The surface covered by the binder on the Lon N-terminal domain-containing protein from an Acidobacteriota bacterium centred on an exposed β-strand, flanked by a partly charged loop and by helices bearing aromatic and polar side chains. A 75-residue minibinder was mutated against this surface in steps, each made on the best design so far, the working design, and compared with it. All structures and binding outcomes described here came from a structure prediction model, and none was measured experimentally.

Target sequence: MPRTMEPGDAPSGNLLLPVLPLREICLFPEASLTLVTAAAPALRAVEVAQRTGGRLLAVCTKDEGTRETHAVGTIAQLAEDLALSEGGHRVELDGQRRARVVTLMGMDPWVAEATPLPEGDPGDDWGPAVEALARYLHAHADLRSFLDQQRRSKEPMAWVNLACQHLPIAATARQKLLDADAPERCVKISRGLDALLRKEQGAWSSGI

Starting binder sequence: MKLKSLLKEIEDYFEIFKKIIKEIKDDEFKKEFVKKLKKIFKKIFKEYGFDPKNGIDIRVSFDGDDLFIYIFKNR

Predicted structure:
């Protein structure tokens, strides 16, 4: 009898990945994130990723202490994993493609069946997004100092994604930027950031 | 190294405050205590010279008894 499918394989295009649950911070494509934690679910995900090629799904949970995740996370390559003398680990993650969680299963570690999501081509839409970011950052000197130091070393879309990680916006709004593909993310930034800046300048204090 | 010293100080503080947090029965008071603790950590970061002006952005989140420290560093 011919073999048509391997047992345990996900449908074409889907992946089975250990899940690294994050809180409040999203990992964006082509961005980096260093995490220091002793949280058991995170350590288990890192341990499994180390033994299985170094990939995991970084995805935010919806609330404190919950297993419920947002629907979209980022496939990450584990770039560094250092055990700390007091316990816990320092972990460096390099964001690759976004993925949608199809099924979340397991607890030790958390495991997801995930389908990779296309980023699309931002075309010329990254230009207006960069310009909107520049206007916004002009009013936010600390954030500007941090982000501008990396602007020349990154491709424009990668820099836009890095900025999305750092904008002083609600976690749910940041998640919506991650849910979007590259062209939509650029449009959301170019349209939404100017409005946010006007609100801050009209009546509200800037964040510190 | 300054970063290693910061991480140890943060972990030492968190271990102490984690015990206090576990003894707090009022959920609203617990939330306010955690908020104040994040402000204390932010002040400590600043005293070590870790802030966006110096090319380092450090953020902290809590998830129950667990501490998440996010480090973003420019070259």
């Amino acid at each position: 009898m011919p073999r048509t499918m391997e047992p345990g394989d996900a449908p074409s295009g889907n992946l089975l990945l250990p899940v690294l649950p994050l809180r409040e911070i999203c990992l964006f494509p082509e961005a980096s994130l260093t995490l220091v934690t002793a949280a058991a679910p995170a350590l288990r995900a890192v341990e499994v990723a180390q033994r299985t090629g170094g990939r995991l799904l970084a995805v935010c949970t919806k609330d404190e202490g919950t297993r419920e995740t947002h629907a979209v996370g980022t496939i990450a390559q584990l770039a560094e994993d250092l055990a700390l003398s007091e316990g816990g680990h320092r972990v460096e993650l390099d964001g690759q493609r976004r993925a949608r969680v199809v099924t979340l299963m397991g607890m030790d570690p958390w495991v997801a069946e995930a389908t990779p999501l296309p980023e699309g081509d931002p075309g010329d839409d990254w230009g207006p997004a960069v310009e909107a970011l520049a206007r916004y950052l002009h009013a936010h000197a600390d954030l500007r100092s941090f982000l501008d130091q990396q602007r020349r070393s990154k491709e424009p879309m990668a820099w836009v994604n890095l900025a999305c990680q750092h904008l002083p916006i609600a976690a749910t709004a940041r998640q919506k930027l991650l849910d979007a593909d590259a062209p939509e993310r650029c449009v959301k930034i170019s349209r939404g950031l100017d409005a946010l800046l006007r609100k801050e300048q009209g009546a509200w204090s800037s964040g510190i | 190294m300054k970063l290693k010293s910061l991480l140890k100080e943060i972990e030492d503080y968190f271990e102490i405050f984690k015990k206090i947090i576990k003894e707090i029965k009022d959920d609203e008071f617990k939330k306010e205590f955690v908020k104040k603790l994040k402000k204390i950590f932010k002040k400590i970061f600043k005293e070590y010279g870790f802030d966006p002006k110096n090319g380092i952005d450090i953020r902290v989140s809590f998830d129950g008894d667990d501490l998440f420290i996010y480090i973003f560093k420019n070259r």

In the starting complex, the binder's second strand paired with the target strand, its Ile69 and Ile71 forming backbone hydrogen bonds with target Val36 and Thr34.

Step 1 mutated binder Phe72 to Tyr, just past that second strand, where the phenyl ring rested against target Leu33, Phe146 and His166. The mutation was predicted to be deleterious. Tyrosine kept Leu33 and His166 but exchanged Phe146 for Gln165, suggesting that the added hydroxyl fitted this largely nonpolar site less well.

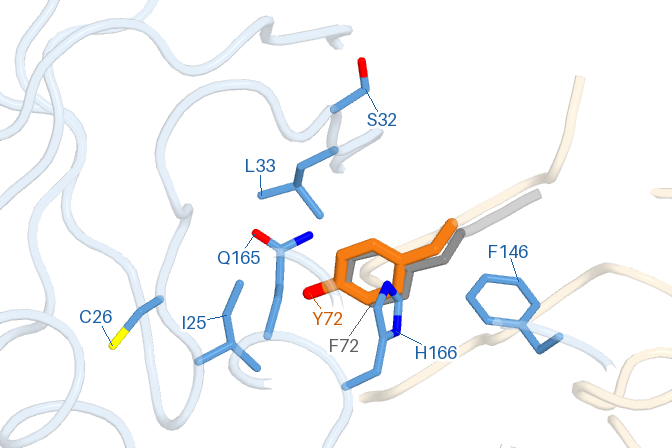
Binder Phe72 to Tyr near target Leu33, Phe146, Gln165 and His166, with the old side chain gray, the new one orange and target residues blue. Only one of the repeated predictions is pictured each time, with dashes for its possible hydrogen bonds; the discussion ignores those that don't recur across predictions.

Step 2 changed the same ring, Phe72, to Met. This too was predicted to be deleterious. Methionine reached target Leu33 and His166 but not Phe146, and a flexible chain probably filled the site less well than a flat ring.

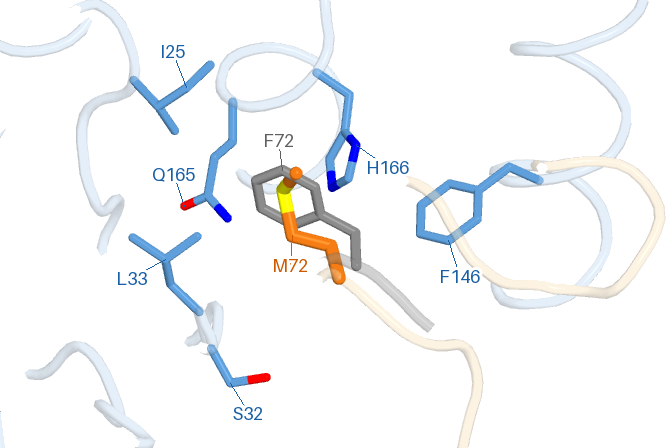
Binder Phe72 to Met beside target Leu33, Phe146 and His166.

Step 3 mutated Val60 to Arg in the binder's first strand, where valine only grazed target Glu24. The predicted effect was strongly deleterious. The binder could no longer be placed reliably, so no new contacts could be read; a long, charged side chain may have disturbed the strand's packing.

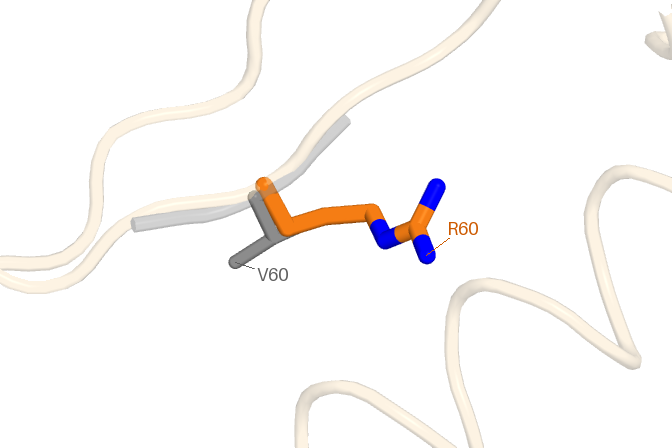
Binder Val60 to Arg, with no target residue near enough to draw.

In step 4, the mutation was Arg59 to Leu. This first-strand arginine lay against target His166 and hydrogen-bonded to its backbone, while sitting near the like charge of target Arg174. Replacing it was predicted to be strongly deleterious. Leucine contacted target Ile25 instead, and binder Ser61 lost its hold on target Arg23. The lost polar contacts apparently outweighed any relief of repulsion.

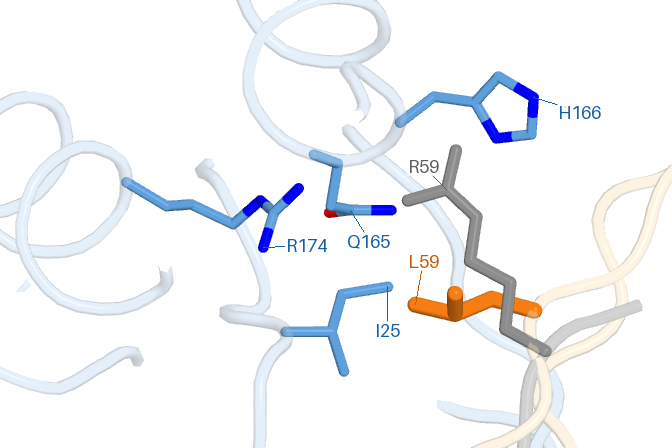
Binder Arg59 to Leu with target Ile25, His166 and Arg174.

Step 5 mutated Phe29 to Asp in the binder's second helix, a position without persistent target contact. The change was predicted to be beneficial and entered the working design. Aspartate made no lasting contact either. Elsewhere, binder Asp63 met target Glu64, and binder Phe72 traded target Phe146 for Gln165, but these shifts did not clearly explain the gain.

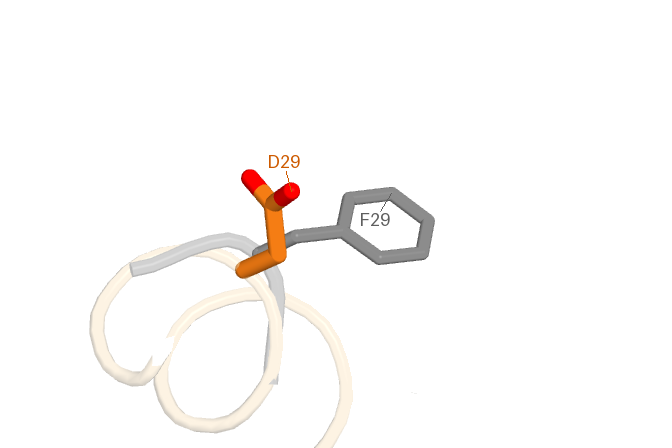
Binder Phe29 to Asp, with the old binder overlaid on the new pose and no target residue within drawing range.

Step 6 combined Leu7 to Ile in the first helix with Ile56 to Leu in the first strand. Leu7 had packed against target Val36, and Ile56 had brushed target Phe146. Together they were predicted to be strongly deleterious. Ile7 only skimmed target Arg90, while Leu56 remained marginal to Phe146. Altered side-chain branching may have upset packing, though neither mutation was tested alone.

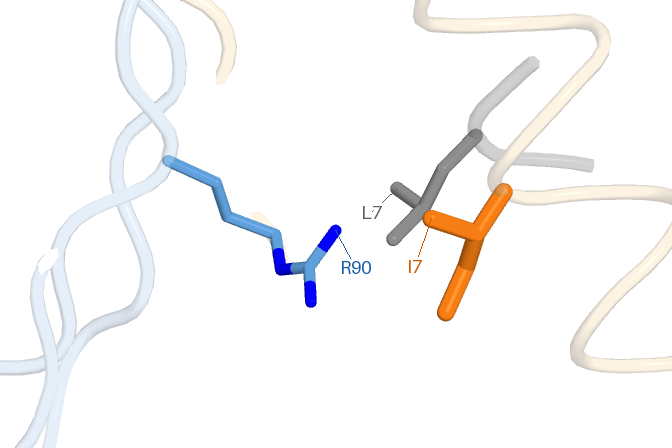
Binder Leu7 to Ile near target Arg90, with the old binder overlaid on the new pose.

Step 7 mutated Tyr70 to Ser in the second strand. The tyrosine covered target Ile25, Leu33 and Leu35 and hydrogen-bonded to the backbone of Arg23. A strongly deleterious effect was predicted, and no dependable binding arrangement emerged. Serine was presumably too short either to cover the hydrophobic patch or to reach that backbone.

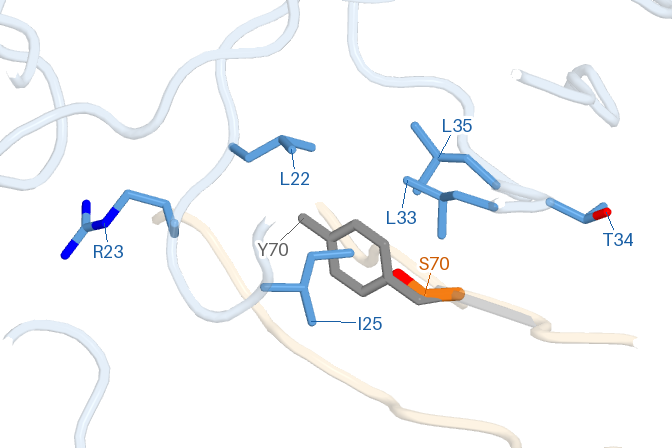
Binder Tyr70 to Ser among target Arg23, Ile25, Leu33 and Leu35.

Step 8 changed Asn74 to Glu near the binder's C-terminus, where asparagine hydrogen-bonded to target Gln149, Gln150 and the backbone of Phe146. The mutation was predicted to be deleterious. Glutamate still touched both glutamines but lost the hydrogen bonds, plausibly because a carboxylate cannot donate them as an amide can.

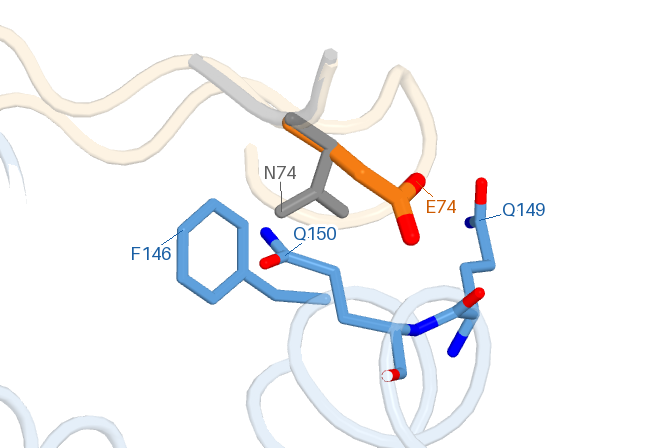
Binder Asn74 to Glu beside target Phe146, Gln149 and Gln150.

Step 9 paired Lys18 to Gln in the first helix with Phe62 to Lys in the loop between the strands. Lys18 had no stable target contact, and Phe62 lightly touched target Arg23 and Glu64. The pair was predicted to be strongly beneficial, and both were carried forward. Lys62 formed a salt bridge with target Asp63, and Gln18 grazed target Ala38. Binder Glu15 also engaged target Leu84, Ser85 and Glu86, although the bridge from binder Lys38 to target Glu24 disappeared. Charge pairing and a better-seated first helix probably contributed, but the credit could not be divided between the mutations.

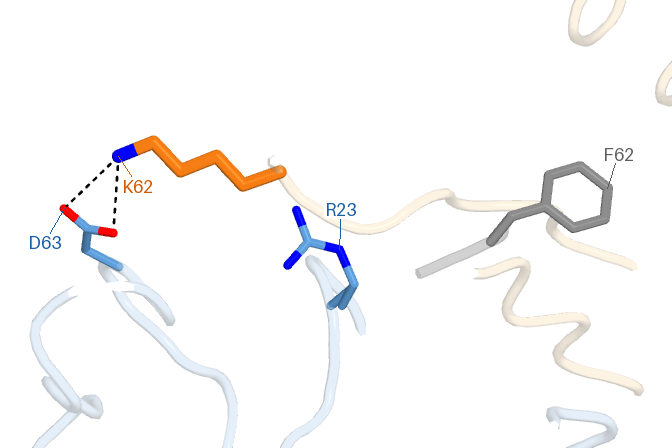
Binder Phe62 to Lys near target Arg23 and Asp63, with the old binder overlaid on the new pose.

Step 10 mutated Glu15 to His and Lys53 to Ile. Glu15 lay against target Leu84 and Glu86 and hydrogen-bonded to Ser85 and the Glu86 backbone; Lys53, in a loop, by now had no regular partner. The combination was predicted to be strongly deleterious. His15 retained the packing without the hydrogen bonds, Ile53 scarcely reached target Pro168, and the binder's Lys62 salt bridge was lost. Removing a carboxylate suited to backbone amides was a plausible, unisolated cause.

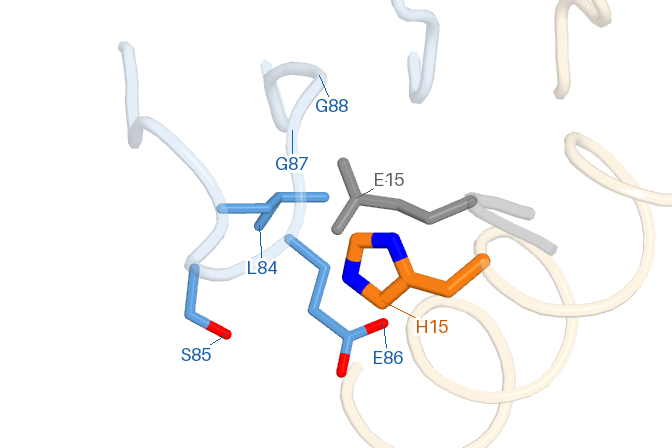
Binder Glu15 to His against target Leu84, Ser85 and Glu86.

Step 11 made two loop mutations, Ser61 to Lys and Lys73 to Asn. Ser61 by then only brushed target Arg23 and Glu64, whereas Lys73 formed a salt bridge with target Glu92 and a backbone hydrogen bond to Gln150. The predicted result was deleterious. Lys61 gained a bridge to target Glu24, but Asn73 held no lasting contact, so the new ion pair seemingly failed to offset the losses.

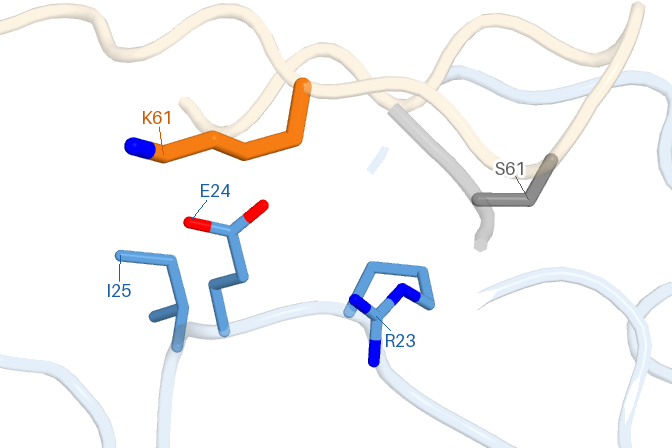
Binder Ser61 to Lys near target Arg23, Glu24 and Ile25, with the old binder overlaid on the new pose.

Step 12 joined Glu11 to Asp with Asp27 to Asn. Glu11, in the first helix, touched target Leu84 and formed a salt bridge with Arg90; Asp27, in the second, had no consistent contact. This pair was predicted to be strongly deleterious. Asp11 kept both partners and Asn27 gained none, so local contacts did not explain the drop. Farther away, binder Arg59 and Val60 lost contacts with target Arg23, hinting at a shifted pose.

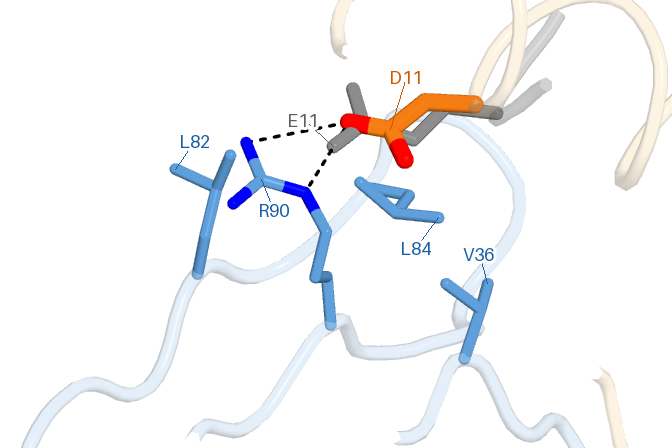
Binder Glu11 to Asp with target Val36, Leu84 and Arg90.

Step 13 mutated Asp57 to Leu in the first strand, where aspartate rested on target Ile25. The change was predicted to be neutral and was not kept. Leucine also met Ile25, but binder Ile71 and Phe72 lost packing against target Thr34 and His166, respectively, perhaps cancelling any hydrophobic gain.

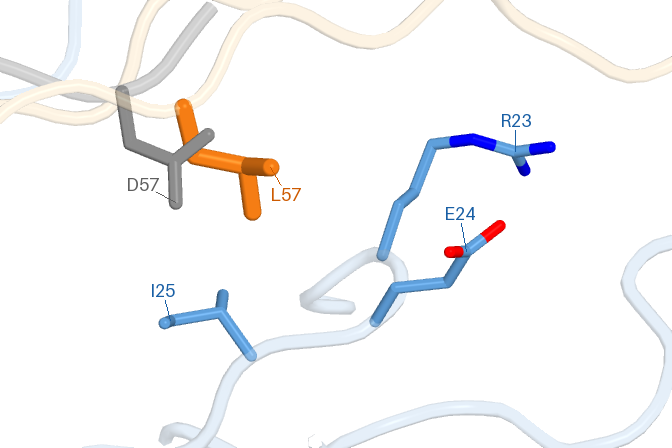
Binder Asp57 to Leu beside target Arg23, Glu24 and Ile25.

In step 14, Asn54 to Thr altered a binder loop residue that leaned on target Phe146. It was predicted to be deleterious. Threonine kept Phe146 and added target Leu143, while binder Arg59 lost its packing against target Arg23. The local contacts offered no explanation, though a β-branched residue may have suited the loop poorly.

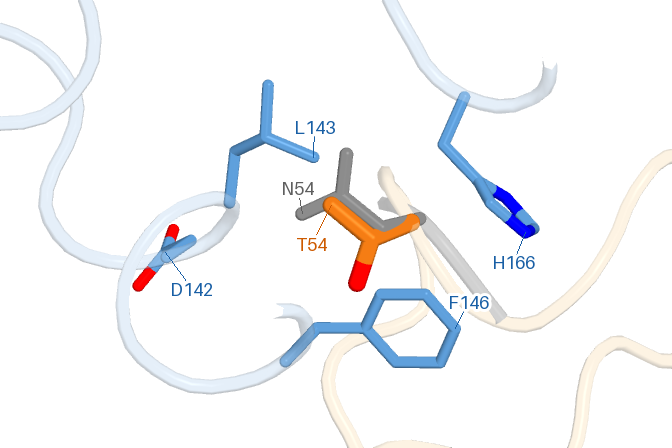
Binder Asn54 to Thr near target Asp142, Leu143 and Phe146.

Step 15 mutated Tyr13 to Leu, a first-helix position with no sustained target contact. The prediction was neutral, and the working design stayed unchanged. Leucine likewise had no target partner, and a new salt bridge between binder Lys19 and target Glu86 brought no evident advantage.

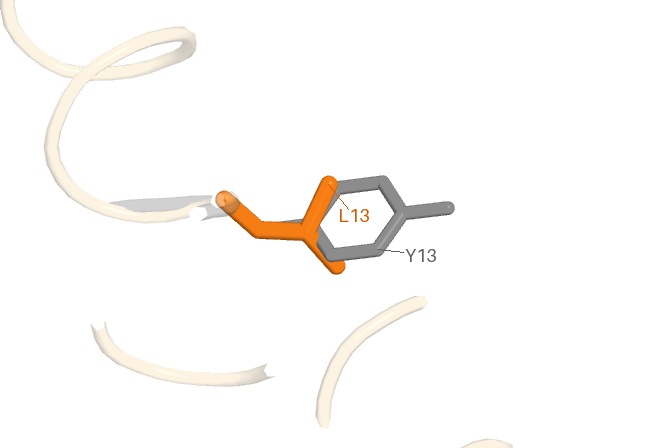
Binder Tyr13 to Leu, with no target residue close enough to show.

Step 16 combined Phe41 to Leu, at a second-helix position lacking regular target contact, with Asn54 to Thr, at the loop position touching target Phe146. The two were predicted to be deleterious. Leu41 stayed off the interface, and Thr54 contacted target Asp142, Leu143 and Phe146. The outcome resembled that of Thr54 alone, suggesting that Leu41 offered no rescue.

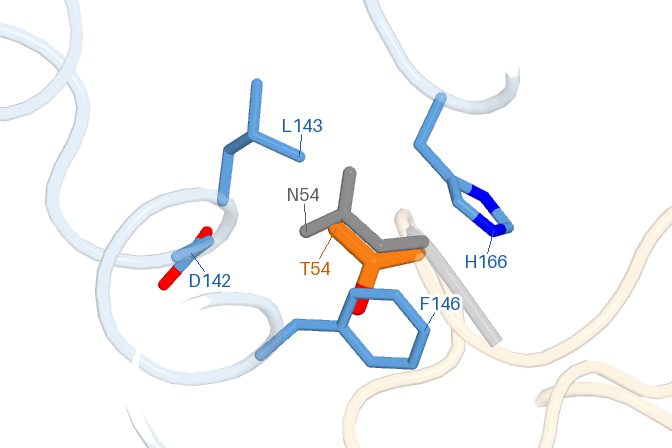
Binder Asn54 to Thr with target Asp142, Leu143, Phe146 and His166.

Step 17 brought together Asp27 to Asn and Asp57 to Leu; of these aspartates, only Asp57 consistently touched the target, at Ile25. The effect was predicted to be neutral, and neither was retained. Asn27 remained without a partner, and Leu57 just grazed Ile25. The apparent tolerance of Asn27 pointed to Glu11 to Asp as the likelier cause of the loss in step 12.

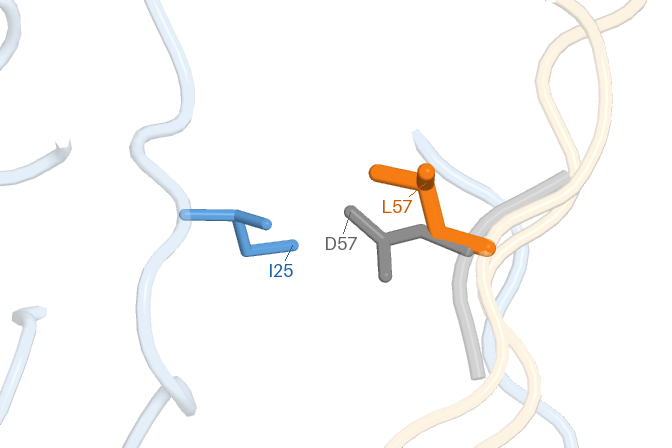
Binder Asp57 to Leu next to target Ile25.

The best design overall was the working design from step 9, carrying Lys18 to Gln, Phe29 to Asp and Phe62 to Lys. Together these were predicted to be strongly beneficial relative to the start, and the interface was modelled with confidence.

Final binder sequence: MKLKSLLKEIEDYFEIFQKIIKEIKDDEDKKEFVKKLKKIFKKIFKEYGFDPKNGIDIRVSKDGDDLFIYIFKNR

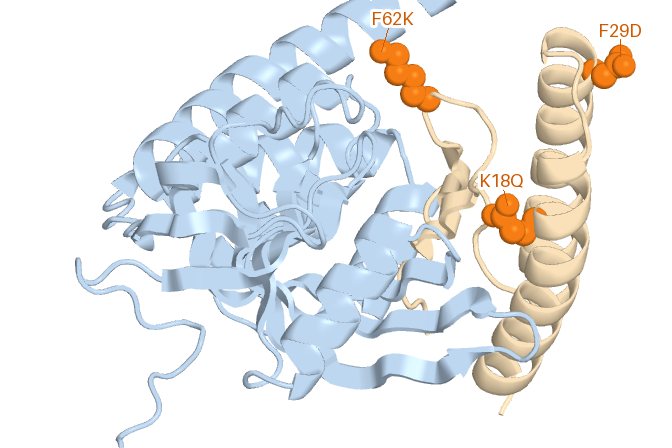
The whole final complex, with the target pale blue, the binder pale orange and side chains that differ from the start as orange spheres.

Overall, the predictions favored a binder strand paired with target Thr34 and Val36 and furnished with aromatic side chains: Phe68 over target Leu35, Tyr70 spanning the hydrophobic patch to the target Arg23 backbone, and Phe72, rather than tyrosine or methionine, against target Leu33 and His166. Around this core they favored long charged residues with matching partners. Binder Glu11 paired with target Arg90, Arg59 with target Glu24, Lys62 with target Asp63 and Lys73 with target Glu92, while Glu15 hydrogen-bonded to target Ser85 and Glu86. Except for Arg59, the evidence for these came from paired mutations. Asparagine was preferred at binder positions 54 and 74, and aspartate at 29 for reasons the contacts left open. The predictions argued against shrinking Tyr70, putting arginine in place of Val60, or giving up polar anchors for packing alone, and they showed that even conservative substitutions could be costly at this surface.